# Replacements in an antibody Fv directed at a YkoF domain protein

The target was a bacterial thiamin/hydroxymethyl pyrimidine-binding YkoF putative domain-containing protein.

Target sequence: MISCQVALYPLATKEFDQVIVEALDAVKPLKEEGLTIEVGSMSTIFKGPDDLVWKAVRLLFDTAKQNGQQIVLNTQISNECGCDL

Starting Fv, numbered sequentially along each chain: VH: EVQLVESGGGLVQPGGSLRLSCAASGFEIVFYMMNWVRQAPGKGLEWVGEIFHIFPGVTTHYAESVKGRFTISRDDSKNSLYLQMNSLKTEDTAVYYCARLNKYITEYLTDEERKDPWGQGTTVTVSS VL: DIVMTQTPLSLSVTPGQPASISCKSSQSLLSSYGKNRLNWVLQKPGQSPQRLIYEASNRDSGVPDRFSGSGSGTDFTLKISRVEAEDVGVYYCMQVYDLYTFGQGTKLEIK

The two are predicted to dock like this:
């Protein structure tokens, strides 16, 4: 079980909303596989099994950069999940 | 099944305030674009505002006619959307709808997620 | 702000006959992703609105195939090939390109 805080920054686009929505839509189905997505006022955190969290981060990045879209994806990863035991 | 249920409508005097609620079930509102839309008596539909998740956090947008007077918020733990209406005017008299409106239809959405569910509406009357 | 103009504002149709509703936007609704950000919404008497068409031409699940949407950029059309009694209501085009704007609505009646 690991956690990953994510921040996604589409660069040089007026359509940043579409980049965000498409990336979120791509990742949401992983909740059926056990991914937890925690949304705070200033944070978004993926929690779950190691491979699933890495899959979510990769999917978020790959989806957001489609069609030549330039992005920055900032991540902070910990093996101290903070999950309920 | 997906449901949206508005409440909190009523009669209020000009200059007054009112808070509308929308209880969502069958999906988690935090992950979707959520909207308020209103319809004045005998008139067409008018968009009021939206709230949605960004990485990180949330953003809101408002129609010019309500900007500065209305505030959209949500309580993700209650899966509920709110519309705080201040400095009410007679032209704010309408049925207010809560809706999940997909501005963008992505290839990742299920058939259910592609739908735009609306609530039944709640009536606000601003009158002396 | 994007202005949406519908014509006609009222339409009276004999059952089984076709109907056509025009929607024009003050600016192009074609996104950089190649999608026309235009929806068609029906409000039947006494009911909440429901979407019929998204992205100008895609029917929502459960919408009869007698409904079709067409157009691109600034000019869009909703057609009903054979109007039925259950089709009565007010039809709105709605742009979703820059925030949201509804057209004035077209009231469809059976004569």
């Amino acid at each position: 079980m690991i956690s990953c805080q994510v921040a996604l920054y589409p660069l040089a686009t007026k359509e940043f909303d579409q980049v965000i929505v498409e990336a979120l839509d791509a990742v949401k189905p992983l909740k059926e596989e056990g991914l937890t997505i925690e949304v705070g006022s200033m944070s978004t955190i993926f929690k779950g099994p190691d491979d699933l969290v890495w899959k979510a981060v990769r999917l978020l990045f790959d989806t957001a950069k489609q069609n030549g879209q330039q992005i920055v994806l900032n991540t902070q990863i910990s093996n101290e999940c903070g999950c309920d035991l | 099944e997906v449901q949206l249920v508005e409440s909190g409508g009523g009669l209020v005097q000009p200059g007054g305030s009112l808070r509308l609620s929308c209880a969502a079930s069958g999906f988690e509102i935090v992950f979707y674009m959520m909207n308020w839309v209103r319809q004045a008596p005998g008139k067409g539909l008018e968009w009021v505002g939206e709230i949605f998740h960004i990485f990180p956090g949330v953003t809101t947008h408002y129609a010019e006619s309500v900007k500065g007077r209305f505030t959209i918020s949500r309580d993700d733990s209650k899966n509920s959307l709110y519309l705080q209406m201040n400095s009410l005017k007679t032209e704010d008299t309408a049925v207010y709808y809560c809706a999940r409106l997909n501005k963008y239809i992505t290839e990742y959405l299920t058939d259910e997620e592609r739908k735009d569910p609306w609530g039944q509406g709640t009536t606000v009357t601003v009158s002396s | 702000d994007i202005v949406m103009t519908q014509t006609p504002l009222s339409l009276s149709v004999t059952p089984g006959q076709p109907a056509s509703i025009s929607c024009k936007s003050s600016q192009s609704l074609l996104s950089s992703y190649g999608k026309n950000r235009l929806n068609w919404v029906l409000q039947k008497p006494g009911q909440s609105p429901q979407r019929l068409i998204y992205e100008a031409s895609n029917r929502d699940s459960g919408v009869p195939d007698r409904f079709s949407g067409s157009g691109s950029g600034t000019d869009f059309t909703l057609k009903i090939s054979r109007v039925e009694a259950e089709d009565v209501g007010v039809y709105y085009c709605m742009q979703v390109y820059d925030l949201y704007t509804f057209g004035q609505g077209t009231k469809l009646e059976i004569k």

All complexes were modeled, and all binding outcomes were predicted rather than measured.

## Trial 1

For binding, VH F31Y, G57N and Y104L were predicted to be strongly detrimental. The variant could not be placed reliably, so its contacts were unknown. The starting design remained the current lead, with VH Phe31 against target Leu24, Lys28, Lys31 and Ile37, and VH Tyr104 against target Asp17, Gln18 and Val21.

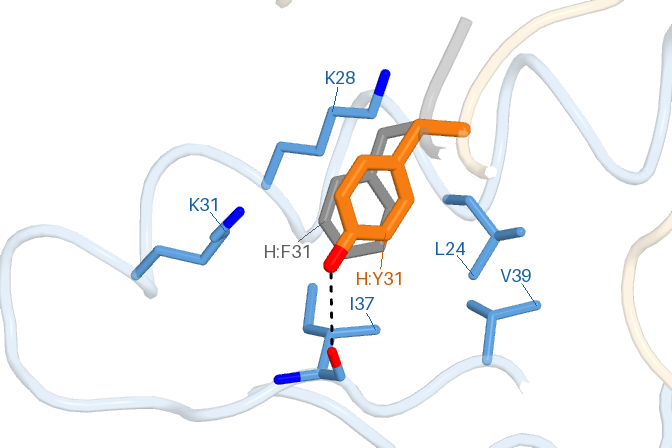
VH F31Y (old side chain gray, new orange) with target Leu24, Lys28, Lys31 and Ile37 (blue). Dashes in these pictures mark polar contacts in a single prediction; the text counts only contacts that most of the models share.

## Trial 2

VH M33F, F52R and F55L were evaluated, and predicted binding roughly matched the current lead. VH Arg52 formed a salt bridge with target Asp17, while the smaller VH Leu55 kept most hydrophobic contacts but lost target Ala7. VH Phe33, like methionine, met target Val21. The replacements were not retained.

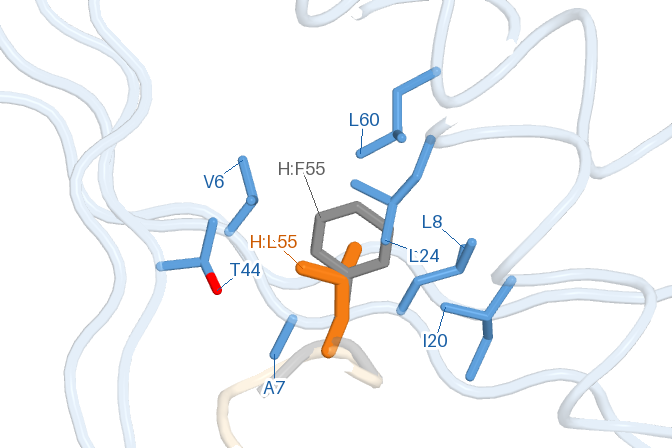
VH F55L with target Val6, Ala7, Leu8 and Ile20.

## Trial 3

After VH F31W, Y32F and M33L, predicted affinity was higher, and this variant became the current lead. The larger VH Trp31 reached target Val27 and added a backbone hydrogen bond with target Lys28, against which VH Phe32 now rested. Fuller packing of this patch may have outweighed the retreat of VH Leu33 from target Val21 and the loss of salt bridges to target Lys28 and Lys31.

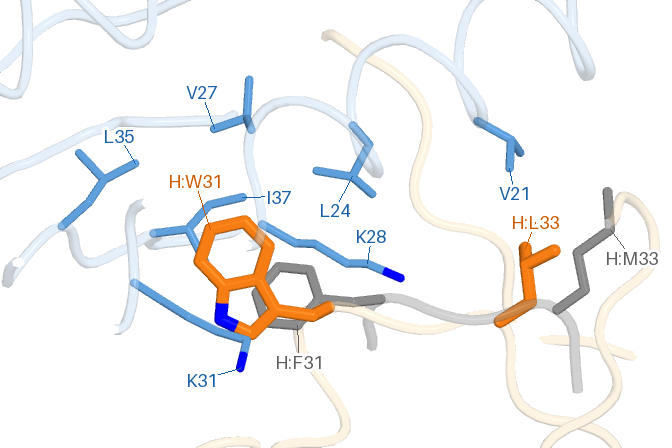
VH F31W and M33L with target Val21, Val27 and Lys28.

## Trial 4

With VH P56A and G57L and VL S31W present, the modeled hold on the target loosened greatly. VH Ala56 lost proline's packing against target Ala7 and Tyr9, and VH Leu57 found no stable partner. Proline and glycine may have supported the loop's shape. Although VL Trp31 engaged target Glu15 and Gln18, the variant was dropped.

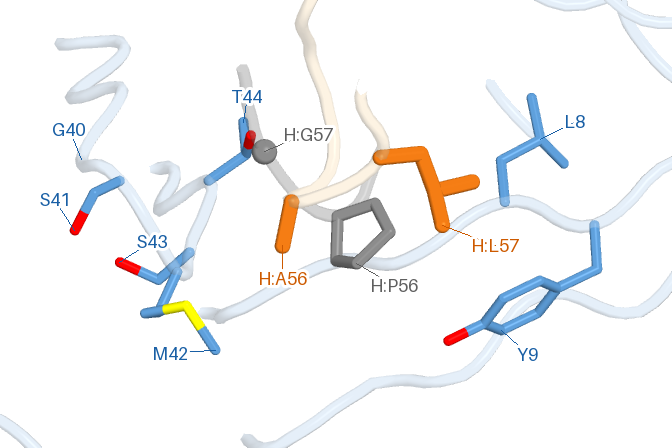
VH P56A and G57L with target Tyr9 and Gly40 through Thr44.

## Trial 5

The VH W31F, F52R and F55L variant was computed to bind worse and was discarded. VH Phe31 no longer reached target Leu24 or Val27, and VH Leu55 lost target Val6, Leu24 and Leu60, among others. The salt bridge from VH Arg52 to target Asp17 apparently could not offset the thinner packing.

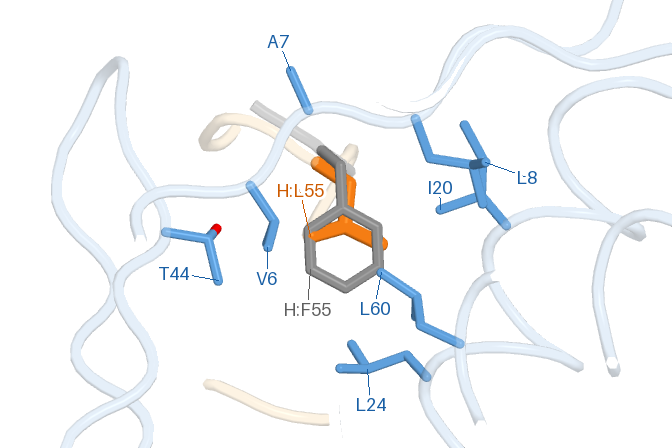
VH F55L with target Val6, Leu8, Leu24 and Leu60.

## Trial 6

According to the prediction, the VH F55M, T106S and Y108F variant bound much like the current lead, which stayed. VH Met55 occupied most of phenylalanine's hydrophobic site and made a backbone hydrogen bond with target Leu8. VH Ser106 preserved the hydrogen bond to target Asp25, and VH Phe108 preserved tyrosine's packing, consistent with conservative chemistry.

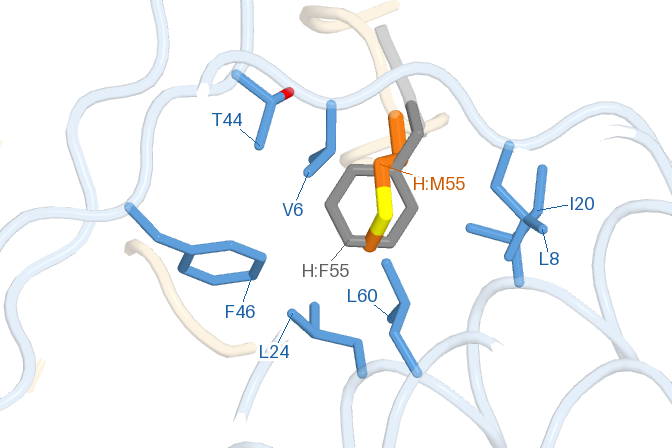
VH F55M with target Val6, Leu8, Leu24 and Leu60.

## Trial 7

In terms of predicted binding, VH W31F, F55L and P56L were detrimental and were not kept. VH Phe31 lost target Val27 and Lys31, VH Leu55 retained only target Leu8, Ile20 and Thr44, and VH Leu56 lost target Met42. Restored salt bridges to target Lys28 and Lys31 seemed a poor exchange for this packing.

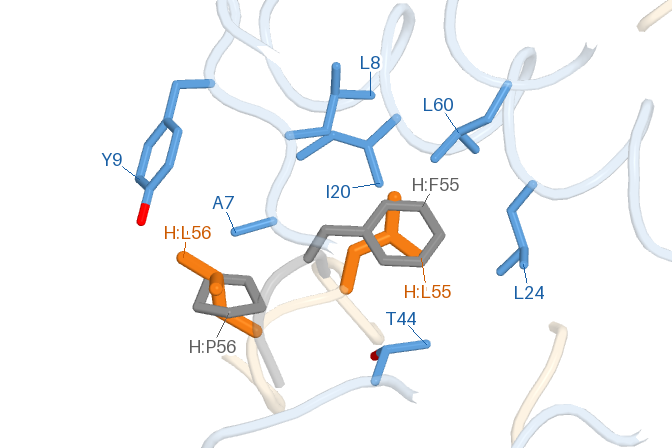
VH F55L and P56L with target Ala7, Leu8, Tyr9 and Thr44.

## Trial 8

Evaluation of VH W31F, F52R and I54L gave weaker predicted binding than the current lead, which stood. VH Arg52 and Leu54 both engaged target Asp17, but VH Phe31 gave up target Leu24 and Val27. As in trials 5 and 7, neighboring VH Val30 and Phe32 also lost packing, suggesting that tryptophan helped seat the loop.

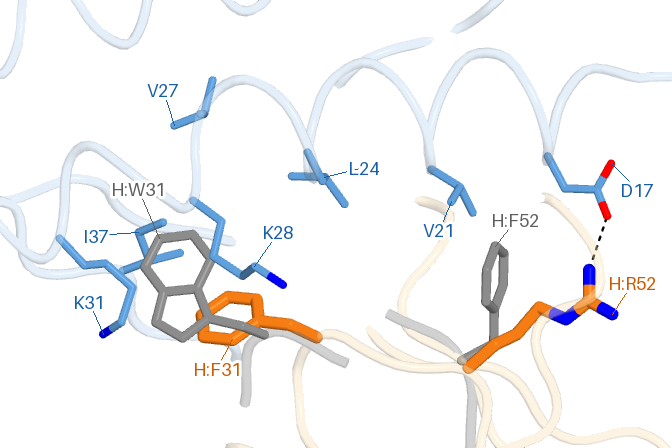
VH W31F and F52R with target Asp17, Leu24 and Val27.

## Trial 9

After VH V30F and F32P and VL S32N, predicted affinity was far lower, and the variant was rejected. VH Phe30 lost target Ile37, and VH Pro32 left target Lys28, possibly because proline distorted the loop. VL Asn32 kept only the backbone hydrogen bond with target Glu15.

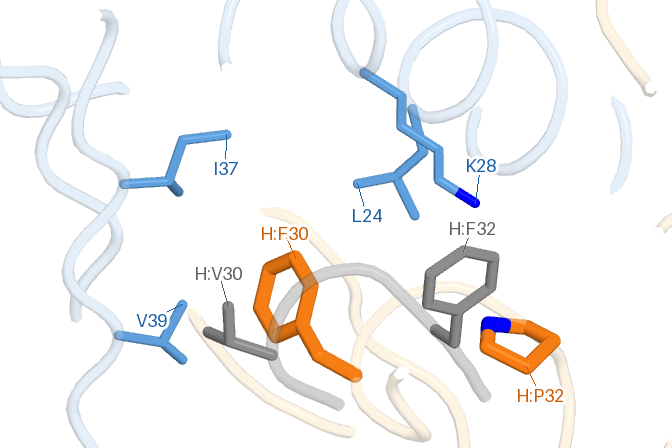
VH V30F and F32P with target Lys28, Ile37 and Val39.

## Trial 10

With VH P56M, V58L and Y104H in place, the predicted hold loosened sharply, leaving the current lead unchanged. No dependable complex emerged, so contacts could not explain the result. As in trial 1, the replacements included VH Tyr104, whose ring had lain along a target helix.

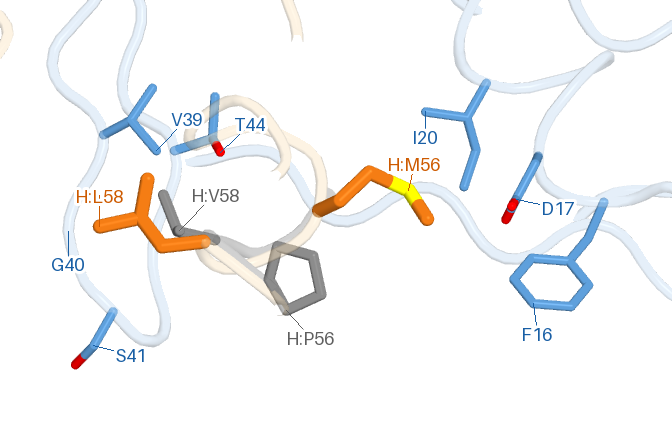
VH P56M and V58L, superposed on the current lead's pose, with target Val39, Gly40, Ser41 and Thr44.

## Trial 11

The VH I54T, F55L and V58I variant was predicted to bind better and became the current lead. VH Thr54 only grazed target Ile20, and VH Leu55 packed less widely than phenylalanine. However, VH Leu55 and Ile58 formed main-chain hydrogen bonds with target Leu8 and Ser41, respectively. Since F55L had also appeared in neutral and weaker variants, the gain probably reflected the whole loop's fit.

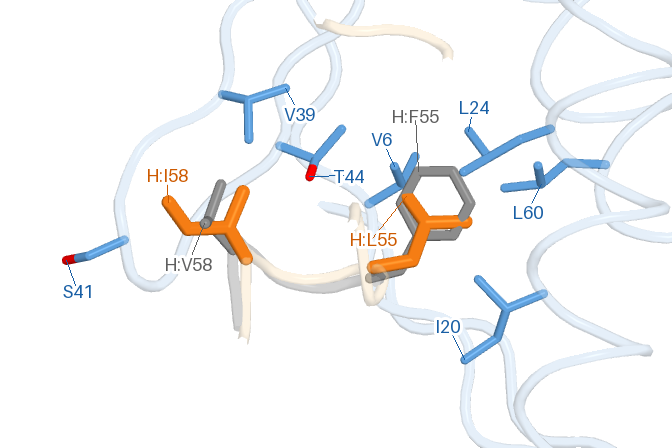
VH F55L and V58I with target Ile20, Leu24, Val39 and Ser41.

## Trial 12

By prediction, the VH F52R, K103Q and E107P variant bound better than the current lead and succeeded it. VH Arg52 replaced aromatic packing against target Asp17 with a salt bridge, while VH Gln103 made no lasting contact. VH Pro107 removed a negative charge near target Glu22. Both charge changes at the interface plausibly suited this acidic surface, although earlier combinations containing F52R had brought no gain.

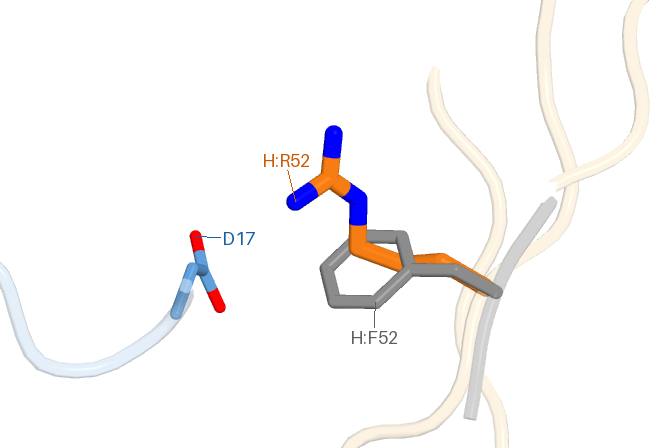
VH F52R with target Asp17.

## Trial 13

For predicted binding, VH W31F and R52F with VL Y33R were highly detrimental and were dropped. VH Phe31 lost target Val27, and VH Phe52 traded the salt bridge for packing against target Asp17 and Val21. VL Arg33 left target Glu15 and paired with target Glu22, apparently without compensating.

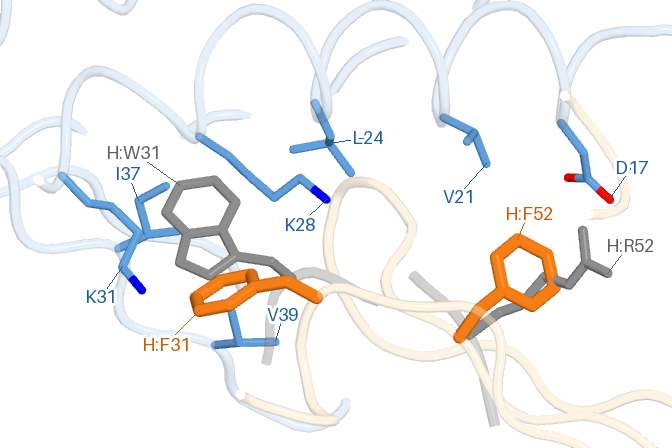
VH W31F and R52F with target Asp17, Val21, Lys28 and Ile37.

## Trial 14

VH E28D, W31F and F32Y were evaluated, and modeled binding was weaker than for the current lead, which was kept. VH Asp28 preserved the salt bridge to target Lys31. The aromatic replacements therefore seemed the likelier cause: VH Phe31 gained target Val39 but lost target Val27, and VH Tyr32 scarcely reached target Lys28.

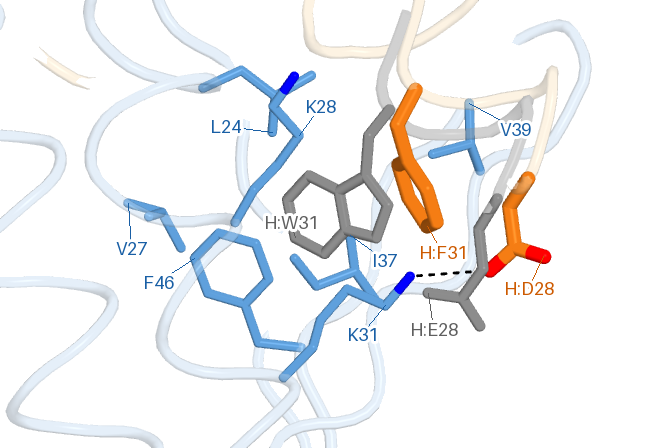
VH W31F and E28D with target Val27, Lys28, Lys31 and Val39.

## Trial 15

After VH W31V and T54I and VL S32Y, computed affinity was much lower, and none was retained. The small VH Val31 lost target Val27 and Lys31, and VL Tyr32 exchanged serine's side-chain hydrogen bond to target Glu15 for packing. Contacts from VH Ile54 to target Asp17 and Ile20 appeared insufficient to recover these losses.

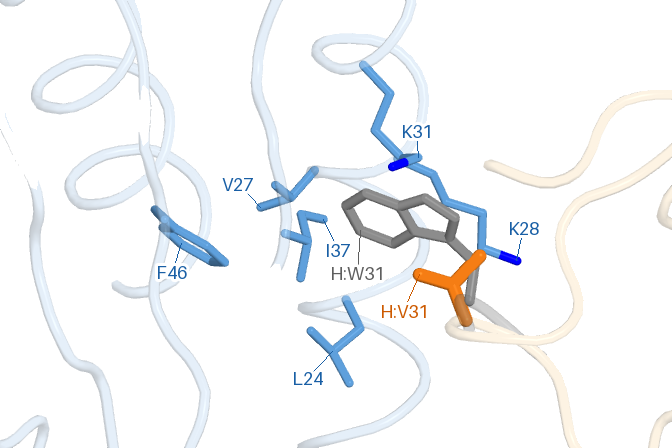
VH W31V with target Val27, Lys28, Lys31 and Ile37.

## Trial 16

With VH V30W and R52G and VL S31P present, the expected hold loosened markedly, and the variant was set aside. VH Trp30 gained target Lys31 and VL Pro31 met target Glu15, but VH Gly52 had no side chain to pair with target Asp17. VH Trp31 also lost target Val27, perhaps displaced by its altered neighbor.

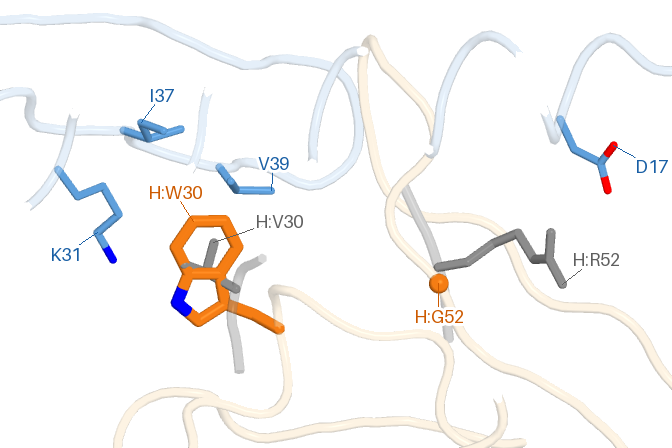
VH V30W and R52G with target Asp17, Lys31, Ile37 and Val39.

## Trial 17

The variant carrying VH V30I and Y104R and VL R37G was predicted to bind far worse and was discarded. VH Arg104 formed a salt bridge with target Glu22 but abandoned target Asp17, Gln18 and Val21. VL Gly37 lost the hydrogen bond to target Gln18. VH Ile30 kept valine's partners, although VH Trp31 again slipped from target Val27.

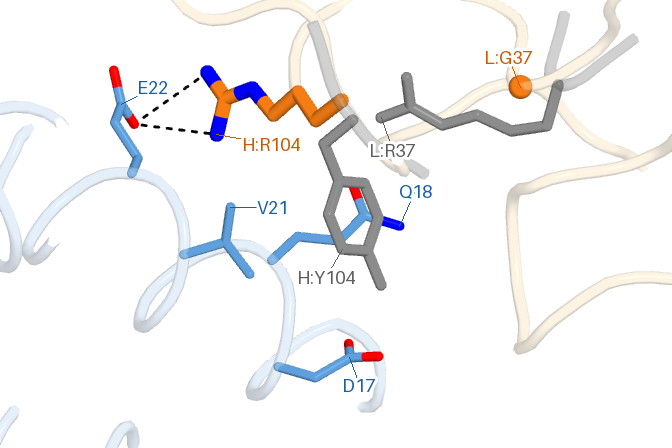
VH Y104R and VL R37G with target Asp17, Gln18, Val21 and Glu22.

## Final design and target preferences

The best design combined trials 3, 11 and 12 and was predicted to bind far better than the starting Fv.

Final sequence: VH: EVQLVESGGGLVQPGGSLRLSCAASGFEIVWFLMNWVRQAPGKGLEWVGEIRHTLPGITTHYAESVKGRFTISRDDSKNSLYLQMNSLKTEDTAVYYCARLNQYITPYLTDEERKDPWGQGTTVTVSS VL: DIVMTQTPLSLSVTPGQPASISCKSSQSLLSSYGKNRLNWVLQKPGQSPQRLIYEASNRDSGVPDRFSGSGSGTDFTLKISRVEAEDVGVYYCMQVYDLYTFGQGTKLEIK

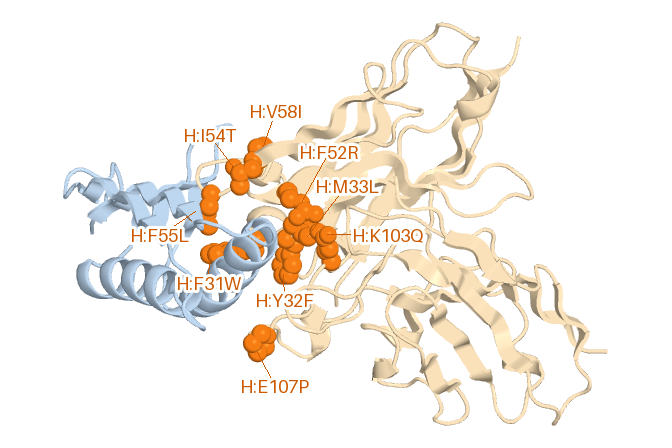
The final complex, with target pale blue, binder pale orange and replaced side chains as orange spheres.

Because replacements were always grouped, individual preferences remained inferences. The predictions favored a large aromatic, VH Trp31, against target Val27, Lys28, Lys31 and Ile37, flanked by VH Val30 and Phe32. They also favored a hydrophobic residue at VH position 55 against target Leu8, Ile20 and Leu24, in a loop whose Leu55, Pro56 and Ile58 bonded to the target backbone.

Along the target's acidic face, the preferred design placed VH Arg52 at target Asp17, an uncharged VH residue 107 near target Glu22, and small hydroxyl side chains, VH Thr106 and VL Ser32, at target Asp25 and Glu15. VH Tyr104 and Tyr108 supplied aromatic packing. The predictions disfavored shrinking VH Trp31, enlarging VH Val30, replacing VH Pro56, Gly57 or Tyr104, and giving up broad packing for an added salt bridge.